# Side-chain changes in a minibinder against a YjgF-like protein

The target is a YjgF-like protein from leotiomyceta.

Target sequence: MRVATLSVSSKVASAQENIWPKKEGAPPRAGVPYSPATKAGGFIFISGQTSVKEDGDYLSVESSVTEKAHRMCQNARAILESAGSSTEKVVNVKVYFTNIDQDYDEFNKVYAEYFPHNPSRTSVEVTGLPKPADLEIDVIALA

Starting binder: SRSPEEIARLAEELSSELTLEEINRIIDEVYAEMMEAAGGRAAEVSSPAGQREYARQTNERVVELALEKLS

This is the structural model for those sequences.
Amino acid sequence: MRVATLSVSSKVASAQENIWPKKEGAPPRAGVPYSPATKAGGFIFISGQTSVKEDGDYLSVESSVTEKAHRMCQNARAILESAGSSTEKVVNVKVYFTNIDQDYDEFNKVYAEYFPHNPSRTSVEVTGLPKPADLEIDVIALA
Amino acid sequence: SRSPEEIARLAEELSSELTLEEINRIIDEVYAEMMEAAGGRAAEVSSPAGQREYARQTNERVVELALEKLS
Repeated sequence: MRVATLSVSSKVASAQENIWPKKEGAPPRAGVPYSPATKAGGFIFISGQTSVKEDGDYLSVESSVTEKAHRMCQNARAILESAGSSTEKVVNVKVYFTNIDQDYDEFNKVYAEYFPHNPSRTSVEVTGLPKPADLEIDVIALA
Repeated sequence: SRSPEEIARLAEELSSELTLEEINRIIDEVYAEMMEAAGGRAAEVSSPAGQREYARQTNERVVELALEKLS
């Protein structure tokens, strides 16, 4: 038998709720055709986050992996917080590299600062990413 | 058959019947199937539309496993 934990206000999105961050420092939505998060079933699924900056521009592909990793983890964190979650509630991560042999170790040093609880993770090398990005992160968190 | 809205509600109610390991196994299984269906194109899965489908399939399997455990 499940334990009922809390009384609940009766607000429920139909099947899914699209989350647009309102937090200062989060990436803007102008020119982006996608909702950054889907909240459903007690989970938050964040679409791939790259090194896009608050003003909508990307960090250069010549920027260090450290700089890109910070920006993409910060983007994911801002979206989670806008959805009422946090990086501490992340249970699963996907990381995409265009050059995993080159970038993996430096990325991991930064990544550990944001996800020290070691959620389950898959890292893959891909031929390319949908933007001029060479790194991308997806997270799934508890709502 | 249940609507997507009903499945999401049931998943939220029933996910406490599963361990974190079971939830992560479901998450990874759905991911692998979606990547295969996308021909390895990560952008299709990481997109907002891909993540909506990922959530839908994940919630469906959460409900299935939870109901199996309760039976």

All structures and outcomes here are computed predictions, and none has been checked by measurement.

1. Problem: Binder L14 has no lasting target contact, while Y54 lies against target F45 and I140 and hydrogen-bonds to K94. What do L14E and Y54L do together? Solution: The variant scores far above the start and becomes the reference, the design that subsequent changes build on. E14 stays off the target, L54 keeps only F45, and the binder shifts, bringing its N24 against target S120. A smaller residue at 54 may let it settle better, but this variant cannot separate the two changes.

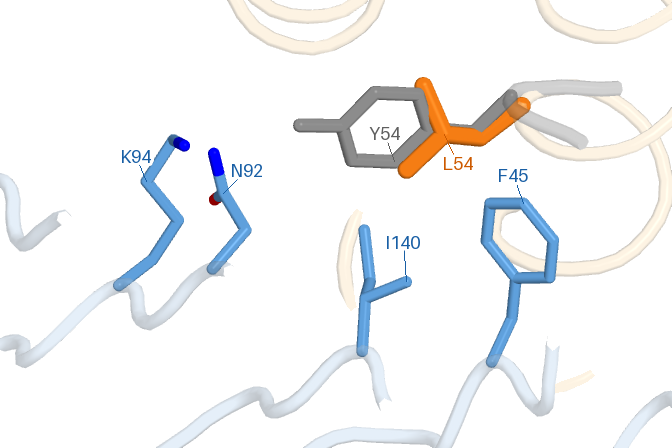
Y54L, with the old side chain in gray, the new one in orange, and target F45, N92, K94 and I140 in blue. Dashes in these pictures mark polar contacts in a single prediction; a bond that most other predictions lack is treated as absent in the text.

2. Problem: Binder A8, in helix 1, grazes target A15 and G41. How does A8H fare? Solution: It scores about level with the reference and is not kept. The histidine rests against target A15 and the binder moves, but this added contact seems to be worth little.

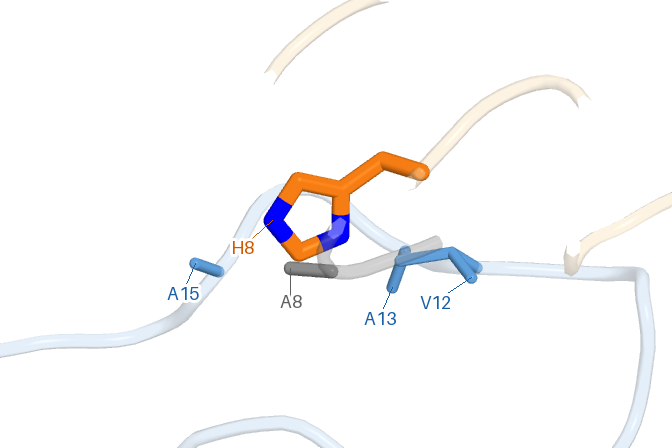
A8H near target V12, A13 and A15, with the old binder overlaid on the new pose.

3. Problem: In helix 2, binder Y31 leans on target K94 and Y96 and hydrogen-bonds to the latter. What happens with Y31W? Solution: Scoring above the reference, this variant takes its place. Tryptophan preserves those interactions and also reaches target T122 and V124, while a shift in pose brings binder M35 onto target Y96. The broader ring probably helps by covering more of the target's strands while still offering a hydrogen bond donor.

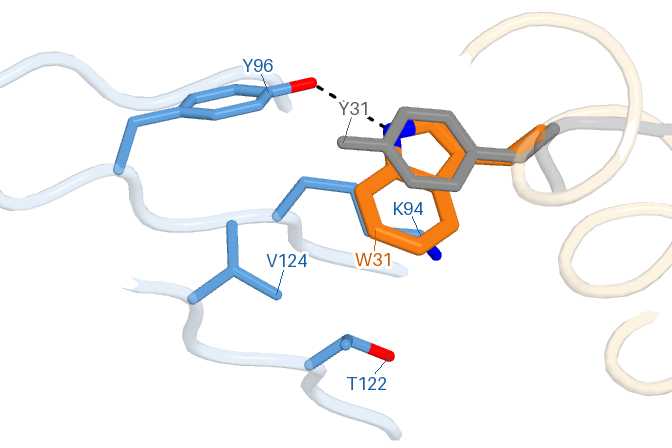
Y31W with target K94, Y96, T122 and V124.

4. Problem: Binder E14, in helix 1, makes no regular contact with the target. What does E14L, a return to the starting residue, do? Solution: It scores above the reference and is carried forward. L14 also stays off the target, but binder E12 gains contact with target G41 and G42, and binder P48 loses target S35. The benefit is presumably indirect, perhaps through how helix 1 sits. It also suggests that Y54L drove the first variant's gain.

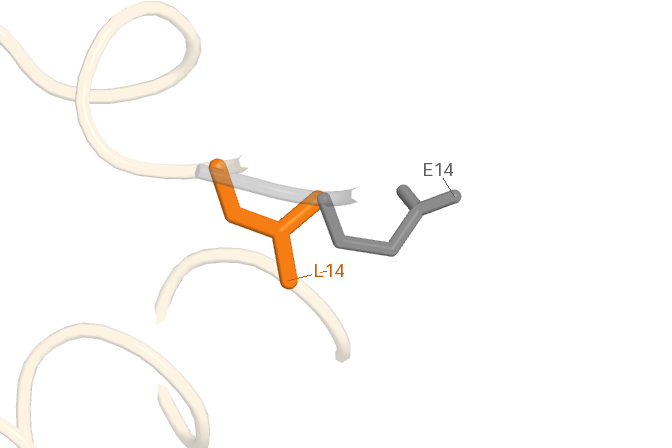
E14L, with no target residue near enough to draw.

5. Problem: Binder A55, in helix 4, sits against target F45. What is the effect of A55F? Solution: The variant scores far below the reference, so alanine stays. The new ring touches target A40 as well as F45. Despite the added contact, a likely explanation is that phenylalanine is too bulky where the helix runs close to the target's strands.

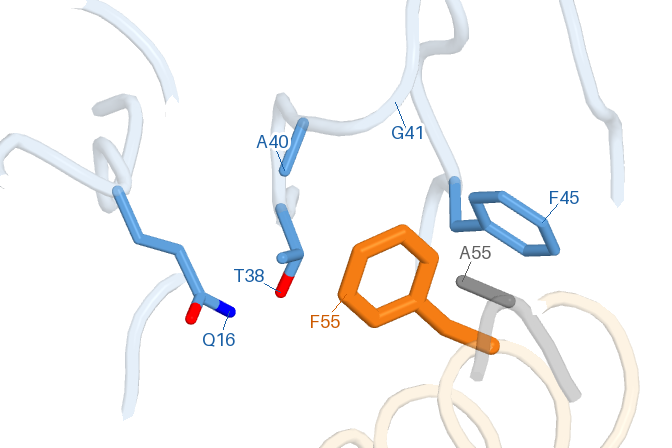
A55F among target Q16, T38, A40, G41 and F45.

6. Problem: Binder N24, in helix 2, hydrogen-bonds to target N92 and the backbone of V91, and touches S120. How does N24R compare? Solution: It lands far below the reference and is dropped. Arginine keeps the bond to target V91 but loses N92 and S120. Its long, charged side chain seems a poor match for polar partners that a short amide can reach together.

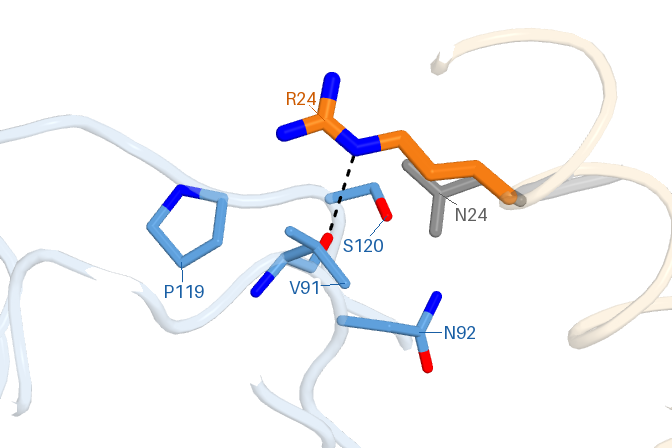
N24R with target V91, N92, P119 and S120.

7. Problem: A turn along helix 2, binder I27 nestles against target N92 and I140. What follows from I27F? Solution: This variant scores far below the reference, and isoleucine remains. The ring meets target T38 and F45 instead, the binder repositions, and its S46 loses contact with target Y96. Phenylalanine apparently cannot fit the space that isoleucine fills.

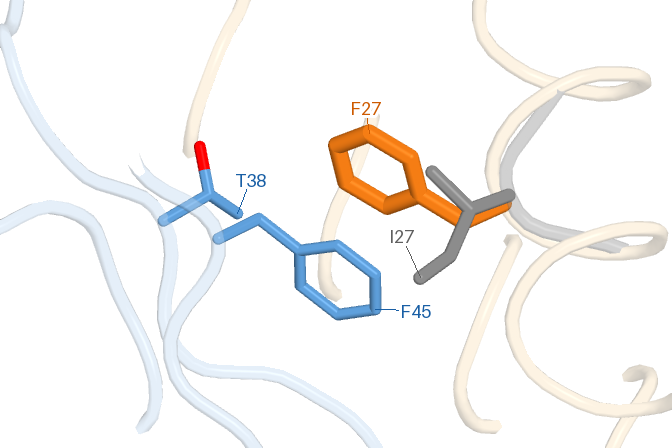
I27F beside target T38 and F45, with the old binder overlaid on the new pose.

8. Problem: Binder E12, in helix 1, lies across target loop residues G41 and G42. Where does E12V score? Solution: Far below the reference, so it is set aside. Valine reaches only G41, while binder Q51 and R52 lose target S47 and T38, respectively. A short, branched side chain may cover the loop less well and suit the helix less, with effects that spread across the interface.

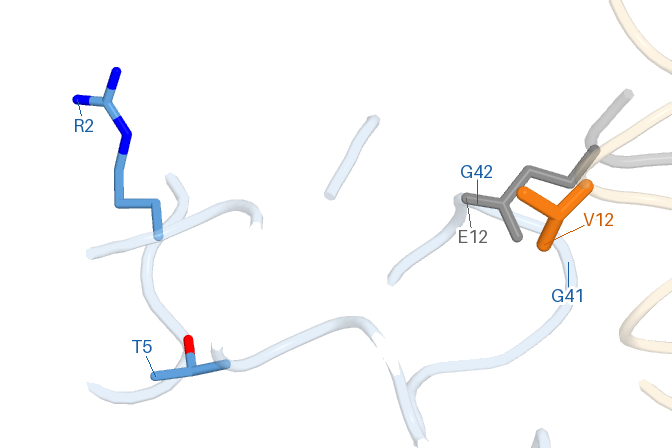
E12V near target R2, T5, G41 and G42.

9. Problem: Binder S16, in helix 1, has no persistent partner on the target. What does S16P bring? Solution: The variant scores above the reference and replaces it. Proline has no such partner either, but neighboring binder S15 now meets target F43. Because proline restricts the backbone, it may favor a local shape that presents its neighbor to the target.

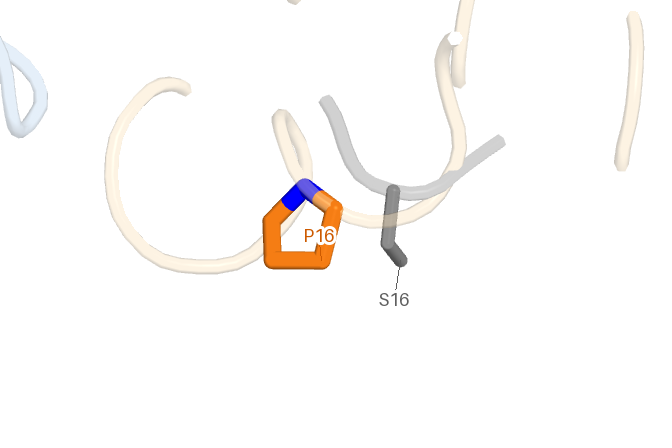
S16P, with no target residue close enough to show.

10. Problem: Binder A37, in helix 2, stays clear of the target, while P48, in helix 4, touches target Y34 and S47. How do A37V and P48N fare together? Solution: The pair scores roughly even with the reference, and neither is kept. V37 remains off the interface. N48 retains target Y34 and hydrogen-bonds to S47 and the backbone of S35. Those bonds may only repay the cost of shedding water, or the two changes may offset each other.

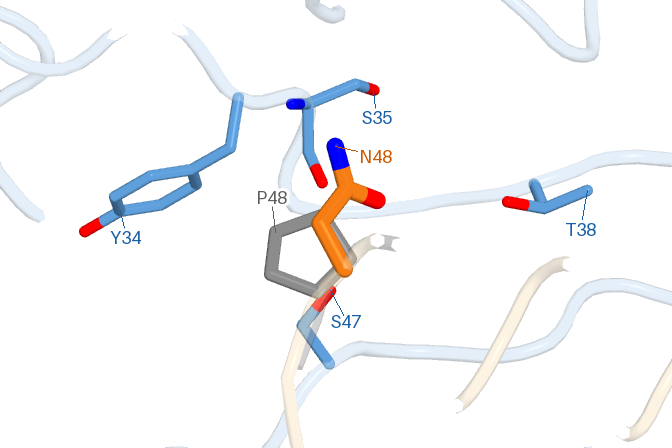
P48N with target Y34, S35, T38 and S47.

11. Problem: The binder's own S47, in a loop, just brushes the target's S47. What does S47Y do? Solution: It scores much like the reference, which stands. Tyrosine settles against target P130, but binder A43 loses that same residue and binder A42 loses target V126. The result looks like an even trade of contacts.

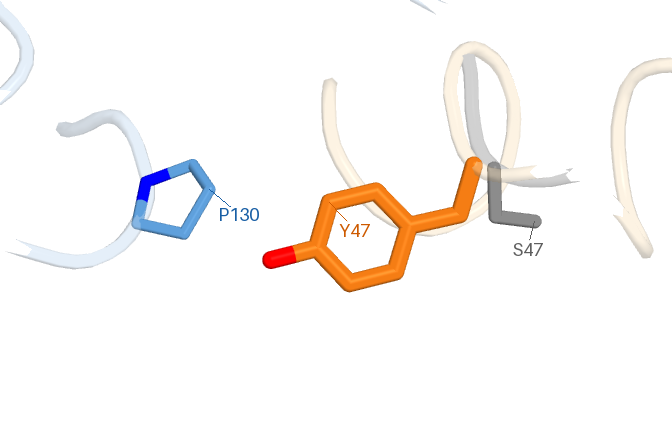
Binder change S47Y next to target P130.

12. Problem: Binder A55 presents its methyl group to target F45. How does A55I turn out? Solution: The variant falls far below the reference and is discarded. Isoleucine contacts target T38 along with F45. With both an aromatic and a branched aliphatic replacement faring badly, limited room is the simplest reading of this position.

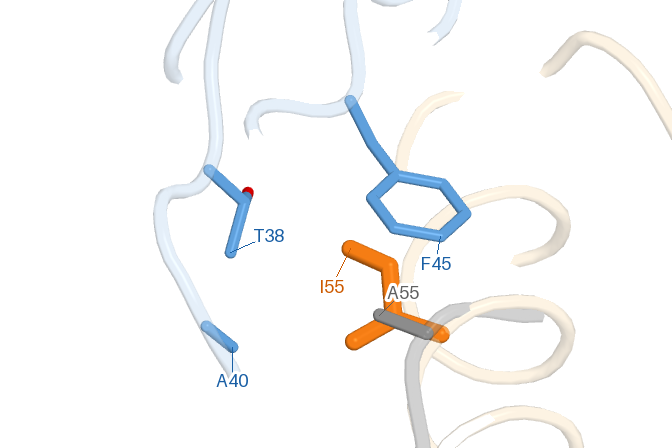
A55I with target T38, A40 and F45.

13. Problem: Further along helix 4, binder N59 touches target A40. What comes of N59L? Solution: It scores on a par with the reference, so asparagine stays. Leucine spreads over target A40, G41 and F43. A nonpolar side chain would seem to suit that patch, and the contacts do not explain the lack of gain.

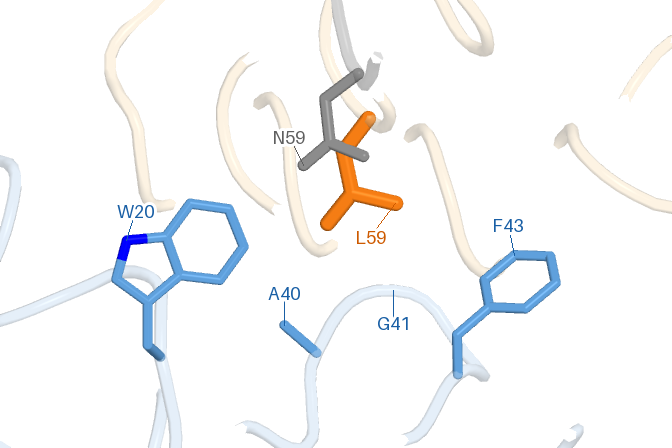
N59L near target W20, A40, G41 and F43.

14. Problem: The amide of binder N24 links target N92 and the V91 backbone while resting against S120. What is the result of N24Q? Solution: This change scores far below the reference and is rejected. Glutamine holds on to target V91 and S120 but misses the hydrogen bond to N92. Arginine loses that bond too, which suggests that it matters and depends on asparagine's exact length.

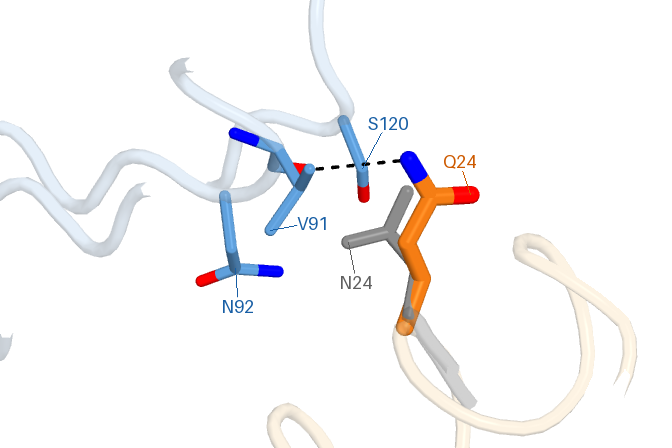
N24Q with target V91, N92 and S120.

15. Problem: Binder S46, in helix 3, bonds backbone to backbone with target G48, touches Y96 and hydrogen-bonds to E136. How does S46T compare? Solution: It scores below the reference, and serine is retained. Threonine keeps these interactions and also presses against target E136 and D138. Its extra methyl group may crowd those acidic side chains or shield them from water.

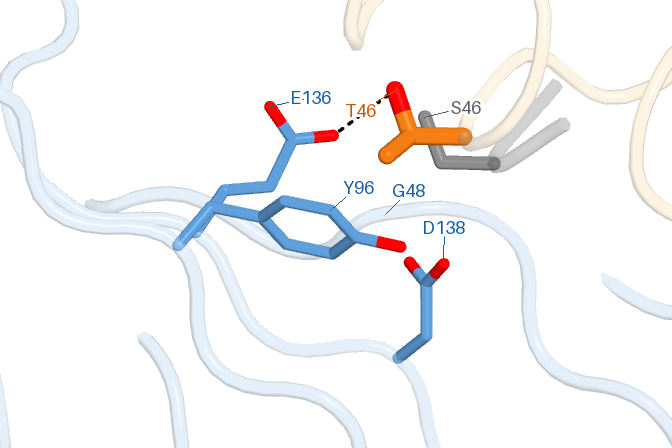
S46T among target G48, Y96, E136 and D138.

16. Problem: In helix 2, binder L20 contacts target V91, and binder M35 contacts target Y96. What happens with L20F and M35L combined? Solution: Together they score below the reference, so neither goes forward. F20 leaves target V91 for L142, and L35 has no lasting target contact. Either lost interaction could be responsible, and the pair does not show which.

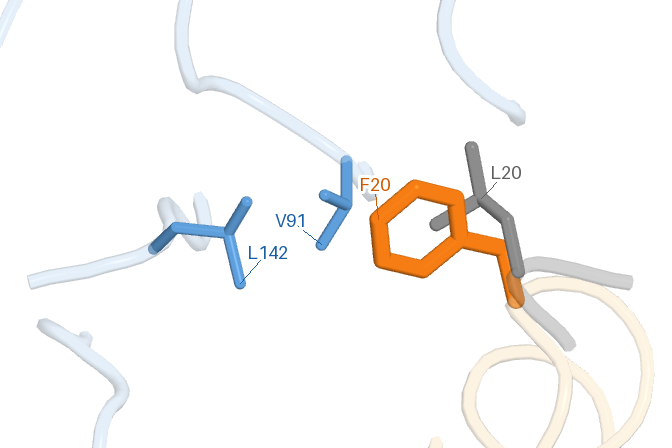
L20F beside target V91 and L142.

17. Problem: Binder L54, in helix 4, rests on target F45. Where does L54F score? Solution: Below the reference, which keeps its leucine. The ring trades target F45 for I140. Binder S46 gains a hydrogen bond to target D138 and binder Q51 meets target F45, while binder P48 loses target S47. Taken with the starting tyrosine, this suggests that an aromatic ring here seats the helix less well than leucine does.

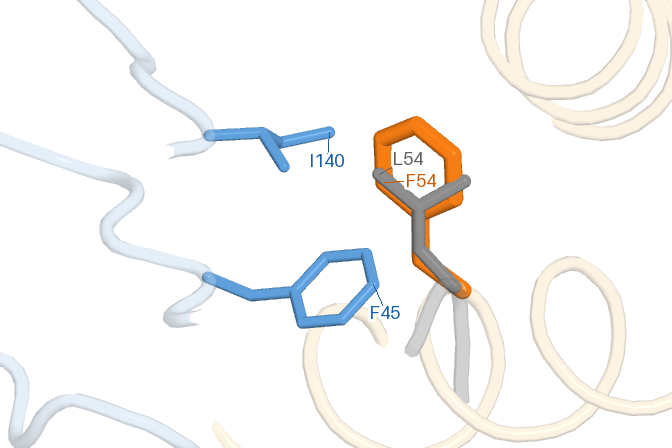
L54F with target F45 and I140.

18. Problem: Binder D28, in helix 2, forms a salt bridge with target K94 and a hydrogen bond with N92. What is the effect of D28Q? Solution: The variant comes in below the reference and is not adopted. Glutamine hydrogen-bonds to target K94 and T122, giving up N92 and the charge pairing. Neutral bonds probably do not make up for a carboxylate beside the lysine.

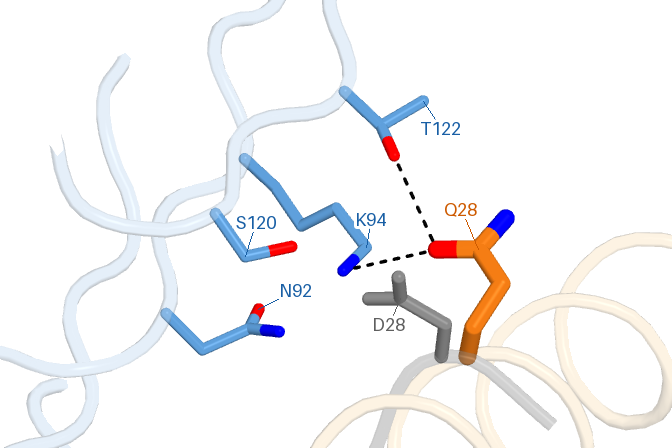
D28Q with target N92, K94, S120 and T122.

19. Problem: Binder A11, in helix 1, makes only glancing contact with target G41. How does A11N fare? Solution: It scores below the reference and is left out. Asparagine also just skims G41, but the binder shifts, its E12 losing target G42 and its S15 losing target F43. Asparagine favors helices less than alanine does, so it may disturb how this helix meets the target.

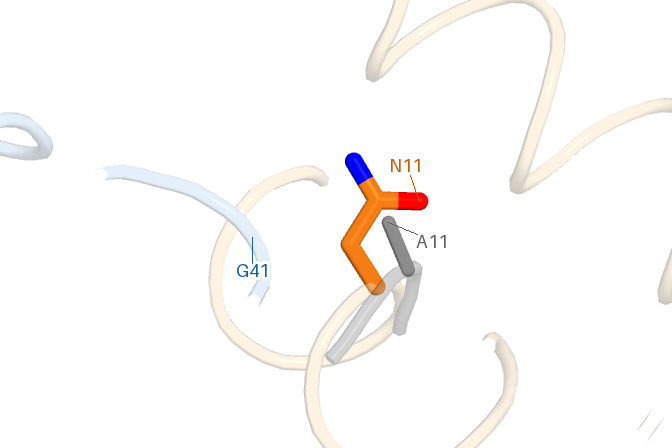
A11N near target G41.

The best design overall is variant 9, which carries S16P, Y31W and Y54L. It scores far above the start, and its interface is predicted with confidence.

Final binder: SRSPEEIARLAEELSPELTLEEINRIIDEVWAEMMEAAGGRAAEVSSPAGQRELARQTNERVVELALEKLS

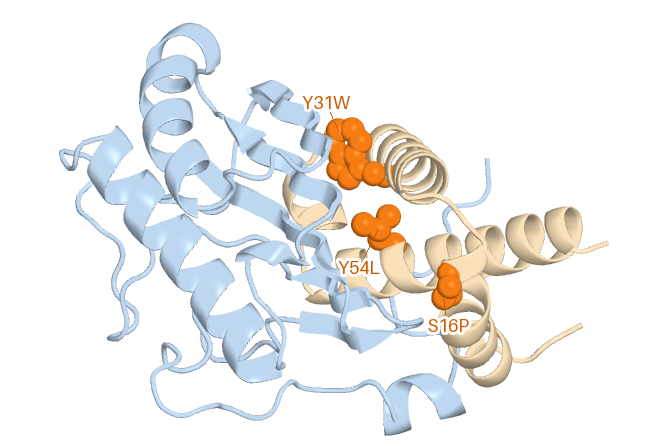
The whole final complex, with the target in pale blue, the binder in pale orange, and side chains that differ from the start as orange spheres.

The predictions favor a binder that lays helices 2 and 4 closely against the target's strands. On helix 2, they prefer asparagine at 24 for target V91 and N92, isoleucine at 27 for N92 and I140, and negatively charged aspartate at 28 for K94. Binder position 31 is where extra size pays, with tryptophan spanning target K94, Y96, T122 and V124. On helix 4, they favor leucine at 54 and a small alanine at 55, both against target F45.

Around this core, the models prefer serine at binder position 46, beside target G48 and E136, and glutamate at 12, across target G41 and G42. Binder L14 and P16 are favored without lasting target contacts of their own, and alanine is preferred to asparagine at 11, possibly because all three help position helix 1.

The predictions argue most strongly against bulk at binder position 55, phenylalanine at 27, longer side chains at 24 and valine at 12. They also disfavor an aromatic ring at 54, threonine at 46 and loss of the charge at 28. New contacts at 8, 47 and 59 bring no clear gain, so the modelled interface appears to reward well-fitted side chains more than added contact alone.